Mutating a minibinder against an archaeal phosphatase

The target is 3-deoxy-D-manno-octulosonate 8-phosphate phosphatase from a Nitrososphaerota archaeon.

Target sequence: MVKNLNFRTLCKDIKFVISDVDGVLTDGCMYYSDKGEIMKKFHTHDGMGVELLSKNNIHTILMTKEKSNIVKKRASKIKAKEIFMGVLEKEKLFEHLCIKYSLKSKNIAYIGDDVNDLKIIKLVGFSASPNNGIDEVKKKVQYICKKNGGDGAFREFADLIINNKFN

Starting binder sequence: MSDDPGSLEYQFYKNLDLYFEVQWRLERRRERENGEDDDEDDDDVVPSYDFNLWYLEGLPLFRKYGPRRLRRILERAYREV

Predicted structure:
Amino acid sequence: MVKNLNFRTLCKDIKFVISDVDGVLTDGCMYYSDKGEIMKKFHTHDGMGVELLSKNNIHTILMTKEKSNIVKKRASKIKAKEIFMGVLEKEKLFEHLCIKYSLKSKNIAYIGDDVNDLKIIKLVGFSASPNNGIDEVKKKVQYICKKNGGDGAFREFADLIINNKFN
Amino acid sequence: MSDDPGSLEYQFYKNLDLYFEVQWRLERRRERENGEDDDEDDDDVVPSYDFNLWYLEGLPLFRKYGPRRLRRILERAYREV
Repeated sequence: MVKNLNFRTLCKDIKFVISDVDGVLTDGCMYYSDKGEIMKKFHTHDGMGVELLSKNNIHTILMTKEKSNIVKKRASKIKAKEIFMGVLEKEKLFEHLCIKYSLKSKNIAYIGDDVNDLKIIKLVGFSASPNNGIDEVKKKVQYICKKNGGDGAFREFADLIINNKFN
Repeated sequence: MSDDPGSLEYQFYKNLDLYFEVQWRLERRRERENGEDDDEDDDDVVPSYDFNLWYLEGLPLFRKYGPRRLRRILERAYREV
């Protein structure tokens, strides 16, 4: 869902895209056994989204609040720049990246789906949610994807950024 | 957000970054010593960092020593890995 915003202005300085895994790269469902989570389902279009961003000198950072070998394997497969685990306070990751890479808010895009994304959404230069994100998040982001998490929402956001940065 | 290199906030995040790099190198070395990474020539492994380790281990050291002493400790550890 597109709001009355100038996406060219929002996208022109983007150098990094930060994405949560669950609910963005996945549909938010968890496959559990008595041994814990046993698998995640990812979409190939989102993986190509990371590749397309990289070819345009835009880096992808993944984050999760868990320690997960599944996410490590996926991050390596799609060639994310870095993955951060144990991220409970997402605004701390934002501050870390700004200092590590000498970035400002205008350089960072974010896509998230749940109430724990509300703080970082206010800090980044361009924010989005999958279509199936929580309503309070969708009210606060600058772009609501037409696609759901795990069904191409990340790729949709990646394409939007590239098209509006380089048109 | 502070971009002043002399500020405590800036020094905190520089220490955090160096802590992550040391822990990542230690994890990679341990995986090679244990045979858990069967391809020693695979340089495509994406760096992974764990904020929980910082909060449980690194932050207490930051509080104890302050940013300058902790940086020196971490720099020594970095050279040794």

All structures and outcomes below are computed predictions, and none has been checked by experiment.

Trial 1. In our computational screen, V46Y is predicted to weaken binding greatly. The binder's V46 sits in a loop, nestled against target A75, S76, K79, A80 and E82. With tyrosine, the binder cannot be placed reliably, which suggests that a large ring does not fit here. The starting design remains the parent sequence.

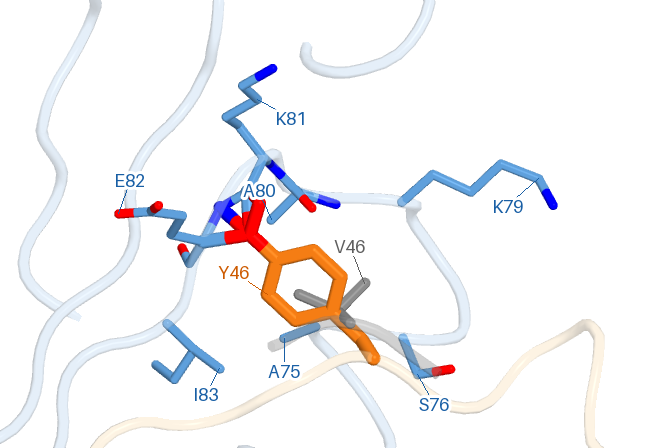
V46Y beside target A75, S76, A80 and E82, with the old side chain gray, the new one orange and target residues blue. In every panel, a dashed line is a polar contact in that particular model; some don't hold up in repeat predictions, and the text doesn't count them.

Trial 2. If M1F/S2L/E27D were made, binding would probably be severely compromised. The binder's M1 rests on target F94 and C98, S2 grazes target I99, and E27, in helix 1, forms a salt bridge with target K72. Aspartate has a shorter reach, but the variant has no dependable pose and the cause is unresolved.

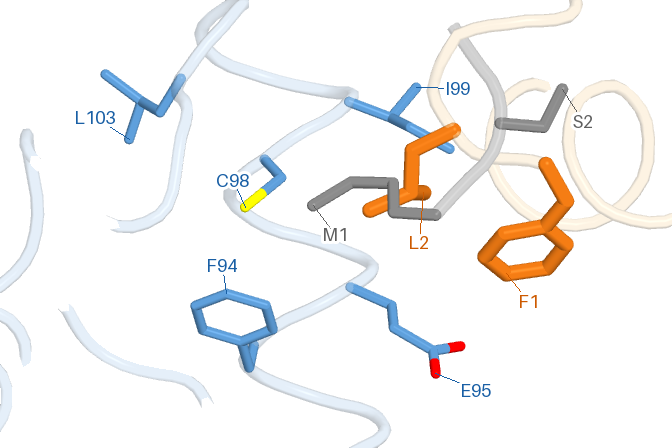
M1F/S2L, overlaid on the parent's pose, near target F94, C98 and I99.

Trial 3. The E40L/S48V variant probably binds the target better. Binder loop position 40 makes no steady contact as either residue. In the binder's strand, S48 meets only target K72, whereas V48 also reaches I83 and M85. Valine suits strands and nonpolar neighbors, so it is the likelier contributor. The gain comes despite losing the E27 salt bridge and a hydrogen bond from V46's backbone to target S76. This variant becomes the parent sequence.

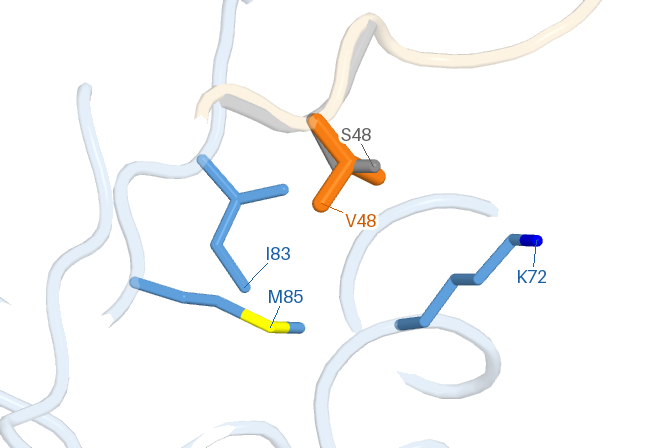
S48V with target K72, I83 and M85.

Trial 4. Carrying E9R/Y13S/V46W, the binder is probably much weaker than the parent sequence. Arginine removes a like-charge pairing with target E95, but serine gives up the helix 1 ring lying across target E95, H96 and I99. Tryptophan may crowd position 46, as tyrosine seemed to. No reliable pose emerges to separate these effects.

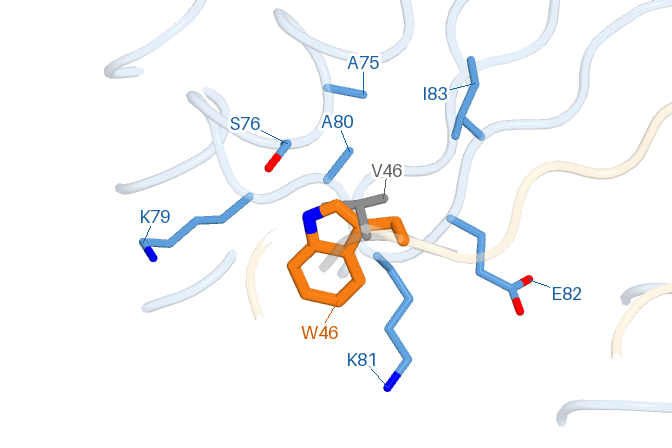
V46W with target A75, S76, K79, A80 and E82.

Trial 5. Predicted binding after M1L/D17F/F51W deteriorates sharply. The binder's M1 now touches target E95, D17 in helix 1 pairs with target K100, and F51 in helix 2 sits among target F84, G86, V87, K92 and L93. Phenylalanine cannot keep the salt bridge, and tryptophan may overfill the F51 site, though the model cannot place this variant.

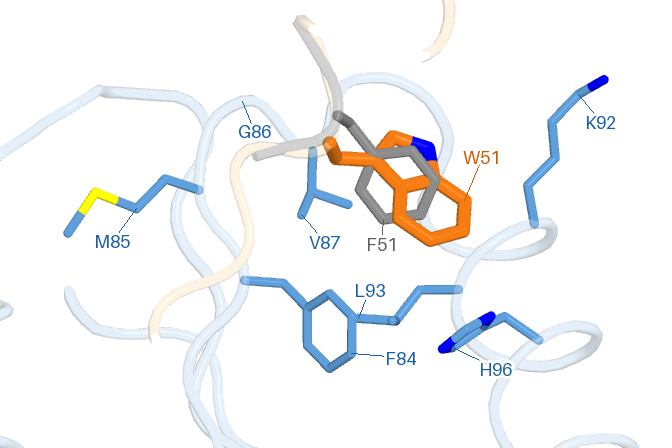
F51W among target F84, V87, K92 and L93.

Trial 6. Benchmarked against the parent sequence, Y13F/F20V/P47L ranks far lower for predicted binding. Y13 loses its hydroxyl, F20 loses the helix 1 ring that meets target F84 and H96, and the loop loses a rigid proline whose backbone bonds to target I83. Any of these could matter, and the resulting pose is too uncertain to tell.

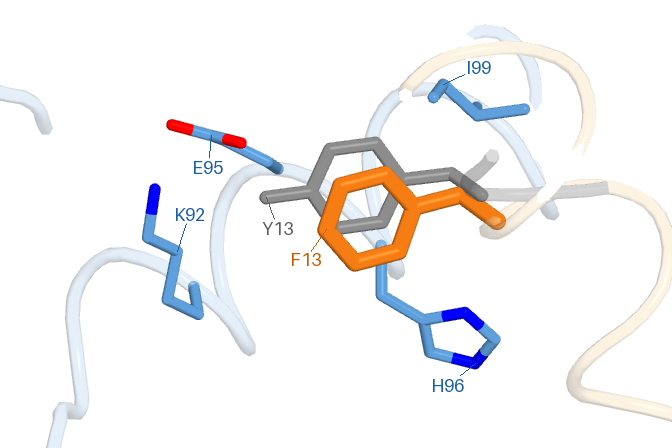
Y13F beside target E95, H96 and I99.

Trial 7. D50P is predicted to weaken binding greatly. The binder's D50 only brushes target K67, M85 and G86, but its neighbors Y49 and F51 make backbone hydrogen bonds to the target's strand. Proline lacks an amide hydrogen and restricts the backbone, so it plausibly disrupts this pairing. No trustworthy pose remains.

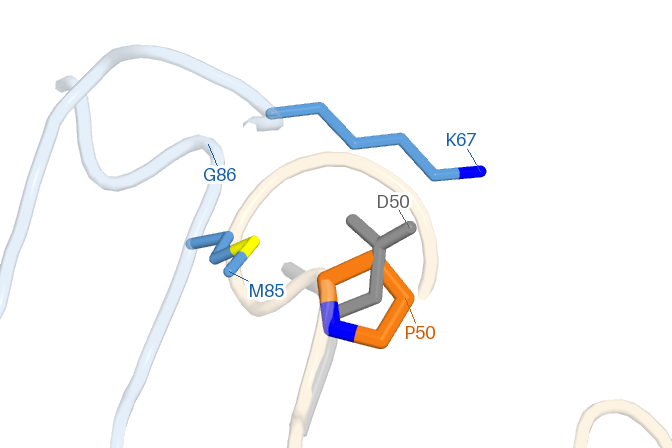
D50P near target K67, M85 and G86.

Trial 8. With Y49H, binding would probably be severely compromised. The binder's strand residue Y49 lies against target E82 and F84. Histidine still touches F84, keeps the backbone bonds to target I83 and M85, and adds a hydrogen bond to E82. These contacts do not explain the loss; perhaps the smaller, more polar ring covers F84 less well.

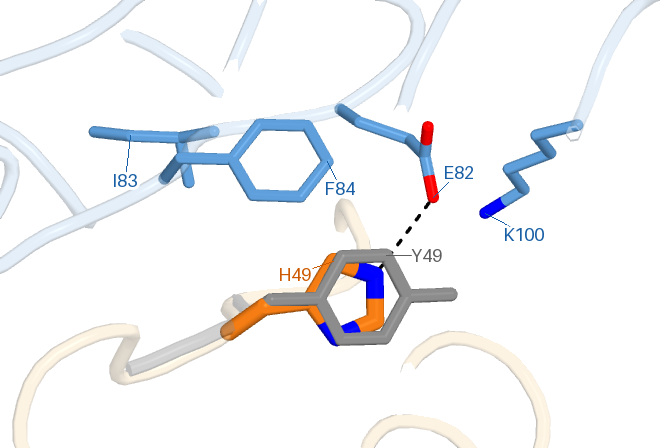
Y49H with target E82, I83 and F84.

Trial 9. The Y10F/V46A/Y49V variant probably binds far worse. Y10, in binder helix 1, touches target I99 and keeps its ring here. Alanine at 46 and valine at 49 both remove bulk from the interface and may leave gaps, but without a credible pose neither can be singled out.

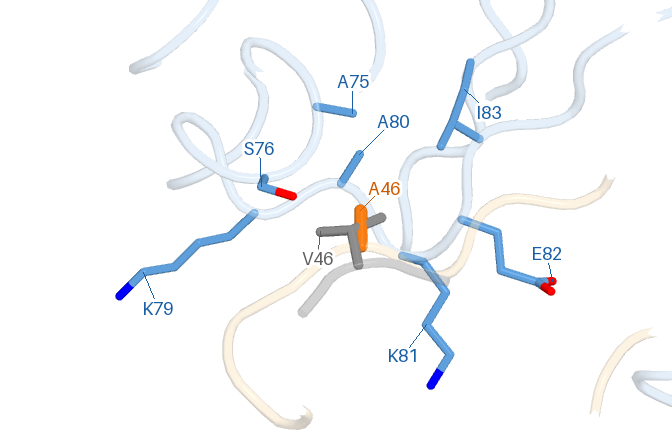
V46A with target A75, S76, A80 and E82.

Trial 10. Carrying S2D/F51Y/Y55Q, the binder is probably weaker than the parent sequence. Y51 keeps the backbone bond to target M85 and touches V87 and L93, but loses F84, G86 and K92. Its hydroxyl may suit this largely nonpolar site poorly. The other mutations may contribute too: D2 gives up light contacts with target E95 and I99, and Q55, in helix 2, no longer brushes target K92.

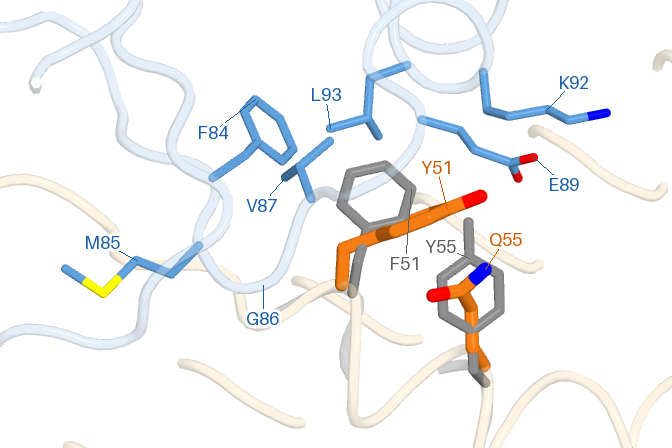
F51Y/Y55Q near target F84, V87, E89, K92 and L93.

Trial 11. Modelled binding after Y13M/F51I falls steeply. Binder Y13 lies on the target's helix at H96 and I99, and F51 between that helix and target F84. Both replacements are hydrophobic, yet no reliable pose results, suggesting that flat aromatic shape matters at one or both positions.

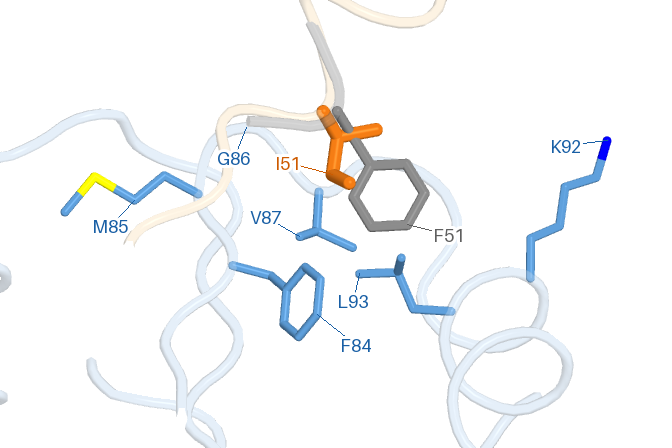
F51I among target F84, V87, K92 and L93.

Trial 12. Against the parent sequence, M1N/E9N/V45E ranks far lower for predicted binding. Binder N1 only skims target E95, N9 removes the like-charge pairing with it, and loop residue E45 loses valine's faint contact with target S76. Binder Y13 gains a hydrogen bond to E95. These modest changes do not explain so large a drop.

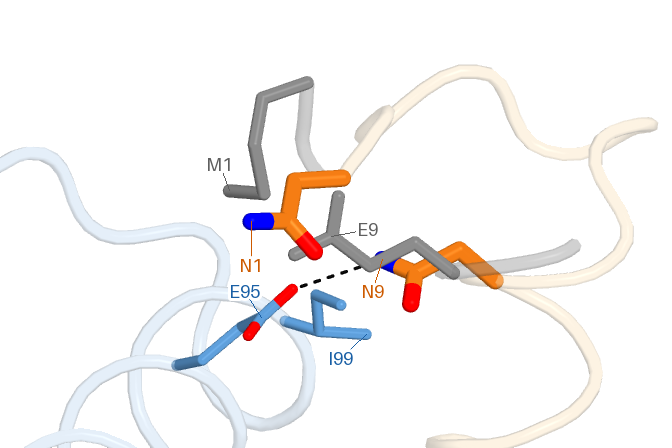
M1N/E9N near target E95 and I99.

Trial 13. G6N/P47K/L53E is predicted to leave binding about unchanged. Binder loop position 6 stays clear of the target, and K47 keeps the backbone bond to target I83, so proline appears dispensable. E53, in helix 2, gains a salt bridge with target K67, and binder Y13 and Y49 gain hydrogen bonds. Exposed polar contacts compete with water, which may explain the lack of benefit. The parent sequence stays.

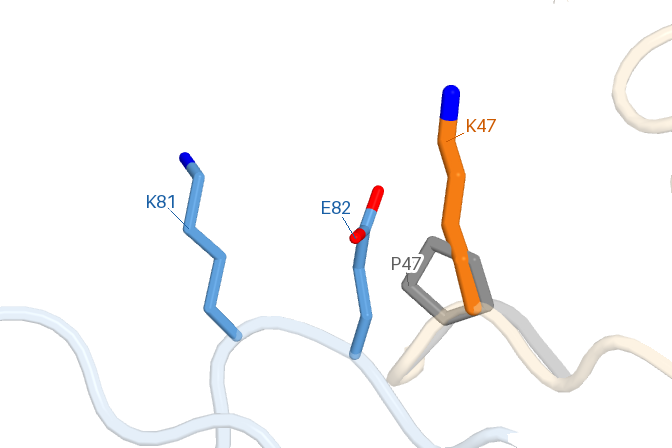
P47K beside target K81 and E82.

Trial 14. If Y78L were made, binding would probably be improved. Neither residue at this position in binder helix 3 makes steady target contact, and binder K14 loses its contact with target I99. The interface does not explain the gain; leucine may favor the binder's own fold. This variant becomes the parent sequence.

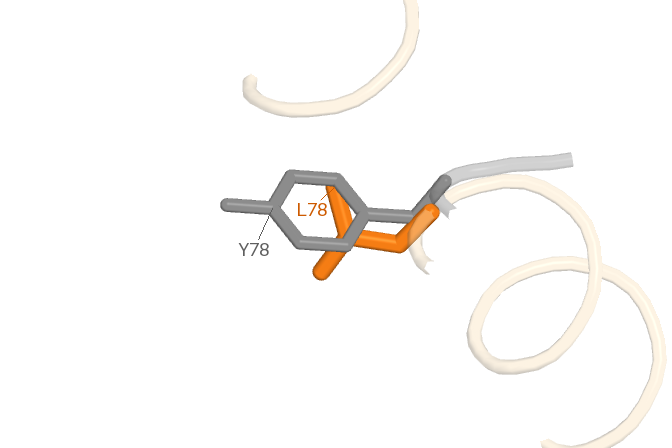
Y78L, with no target residue close enough to be drawn.

Trial 15. The E9T/D17E variant probably binds about equally well. Binder T9 removes the like charge near target E95, while E17 still lies against target H96 and K100 but loses the salt bridge. The effects may cancel, or both may be small. Neither mutation is kept.

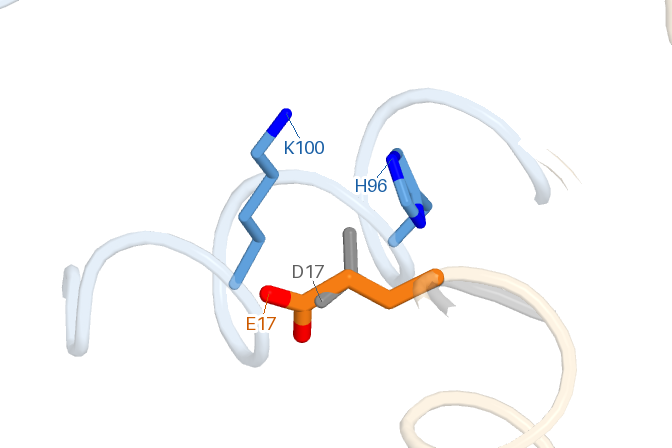
D17E with target H96 and K100.

Trial 16. Carrying M1F/E9Q, the binder is probably about as strong as the parent sequence. Binder F1 covers target E95, C98 and I99, as methionine does in the parent. Q9 removes the like charge, and binder Y13 hydrogen-bonds to E95, again without a net gain. The parent sequence is unchanged.

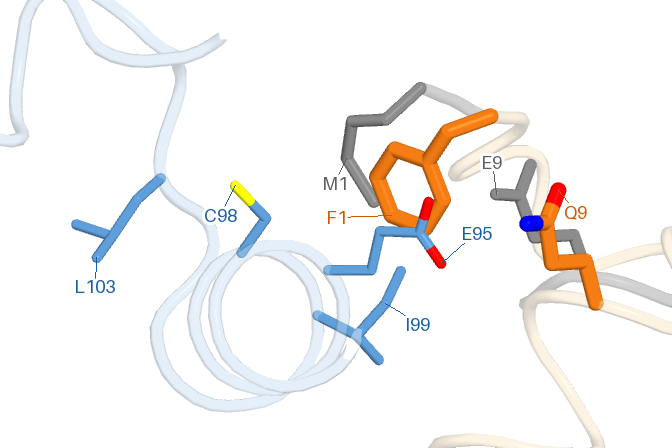
M1F/E9Q near target E95, C98 and I99.

Trial 17. Predicted binding after M1F/V46T/L56Q improves. Binder F1 keeps methionine's contacts, and position 56 in helix 2 has no steady target contact before or after. T46 retains valine's contacts and adds hydrogen bonds to the backbone of target A75 and A80, while its own backbone bonds to target S76. Threonine offers valine's shape plus a hydroxyl, making it the likeliest contributor, although it is not tested alone. All three mutations are kept.

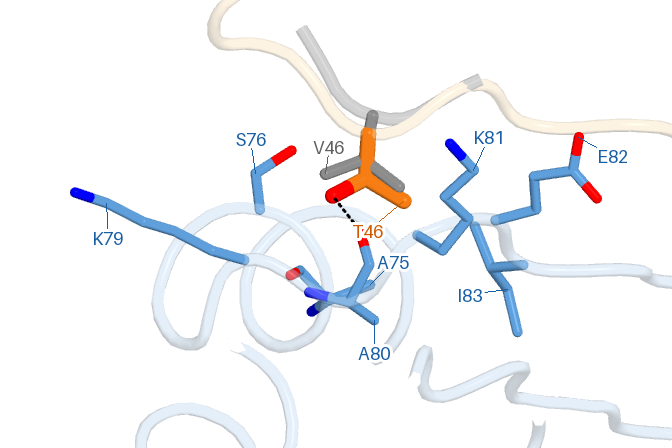
V46T with target A75, S76, A80, E82 and I83.

The best design carries M1F/E40L/V46T/S48V/L56Q/Y78L and is predicted to bind far better than the starting design, with a confidently modelled interface.

Final binder sequence: FSDDPGSLEYQFYKNLDLYFEVQWRLERRRERENGEDDDLDDDDVTPVYDFNLWYQEGLPLFRKYGPRRLRRILERALREV

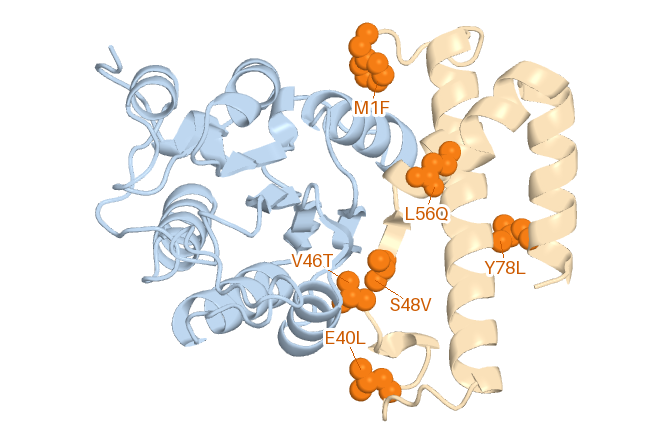
The final complex, with the target pale blue, the binder pale orange and side chains that differ from the start as orange spheres.

The predictions favor a binder that pairs its backbone with target I83 and M85 through positions 47, 49 and 51. Along this stretch they favor a small branched residue at 46, preferably threonine for the backbone of target A75 and A80, then valine at 48, tyrosine at 49 and phenylalanine at 51. Binder helix 1 covers target F84, H96 and I99 with Y10, Y13, L16 and F20, and its aromatic rings appear worth keeping, though they are only mutated in combination.

Salt bridges from binder D3, D17, E31 and D50 to target K104, K100, K72 and K67 complete the model, but adding polar contacts or removing the charge at binder position 9 brings no clear predicted gain. The predictions argue against large rings at 46, proline at 50 and histidine at 49 and, less directly, against shrinking position 46 or replacing F51.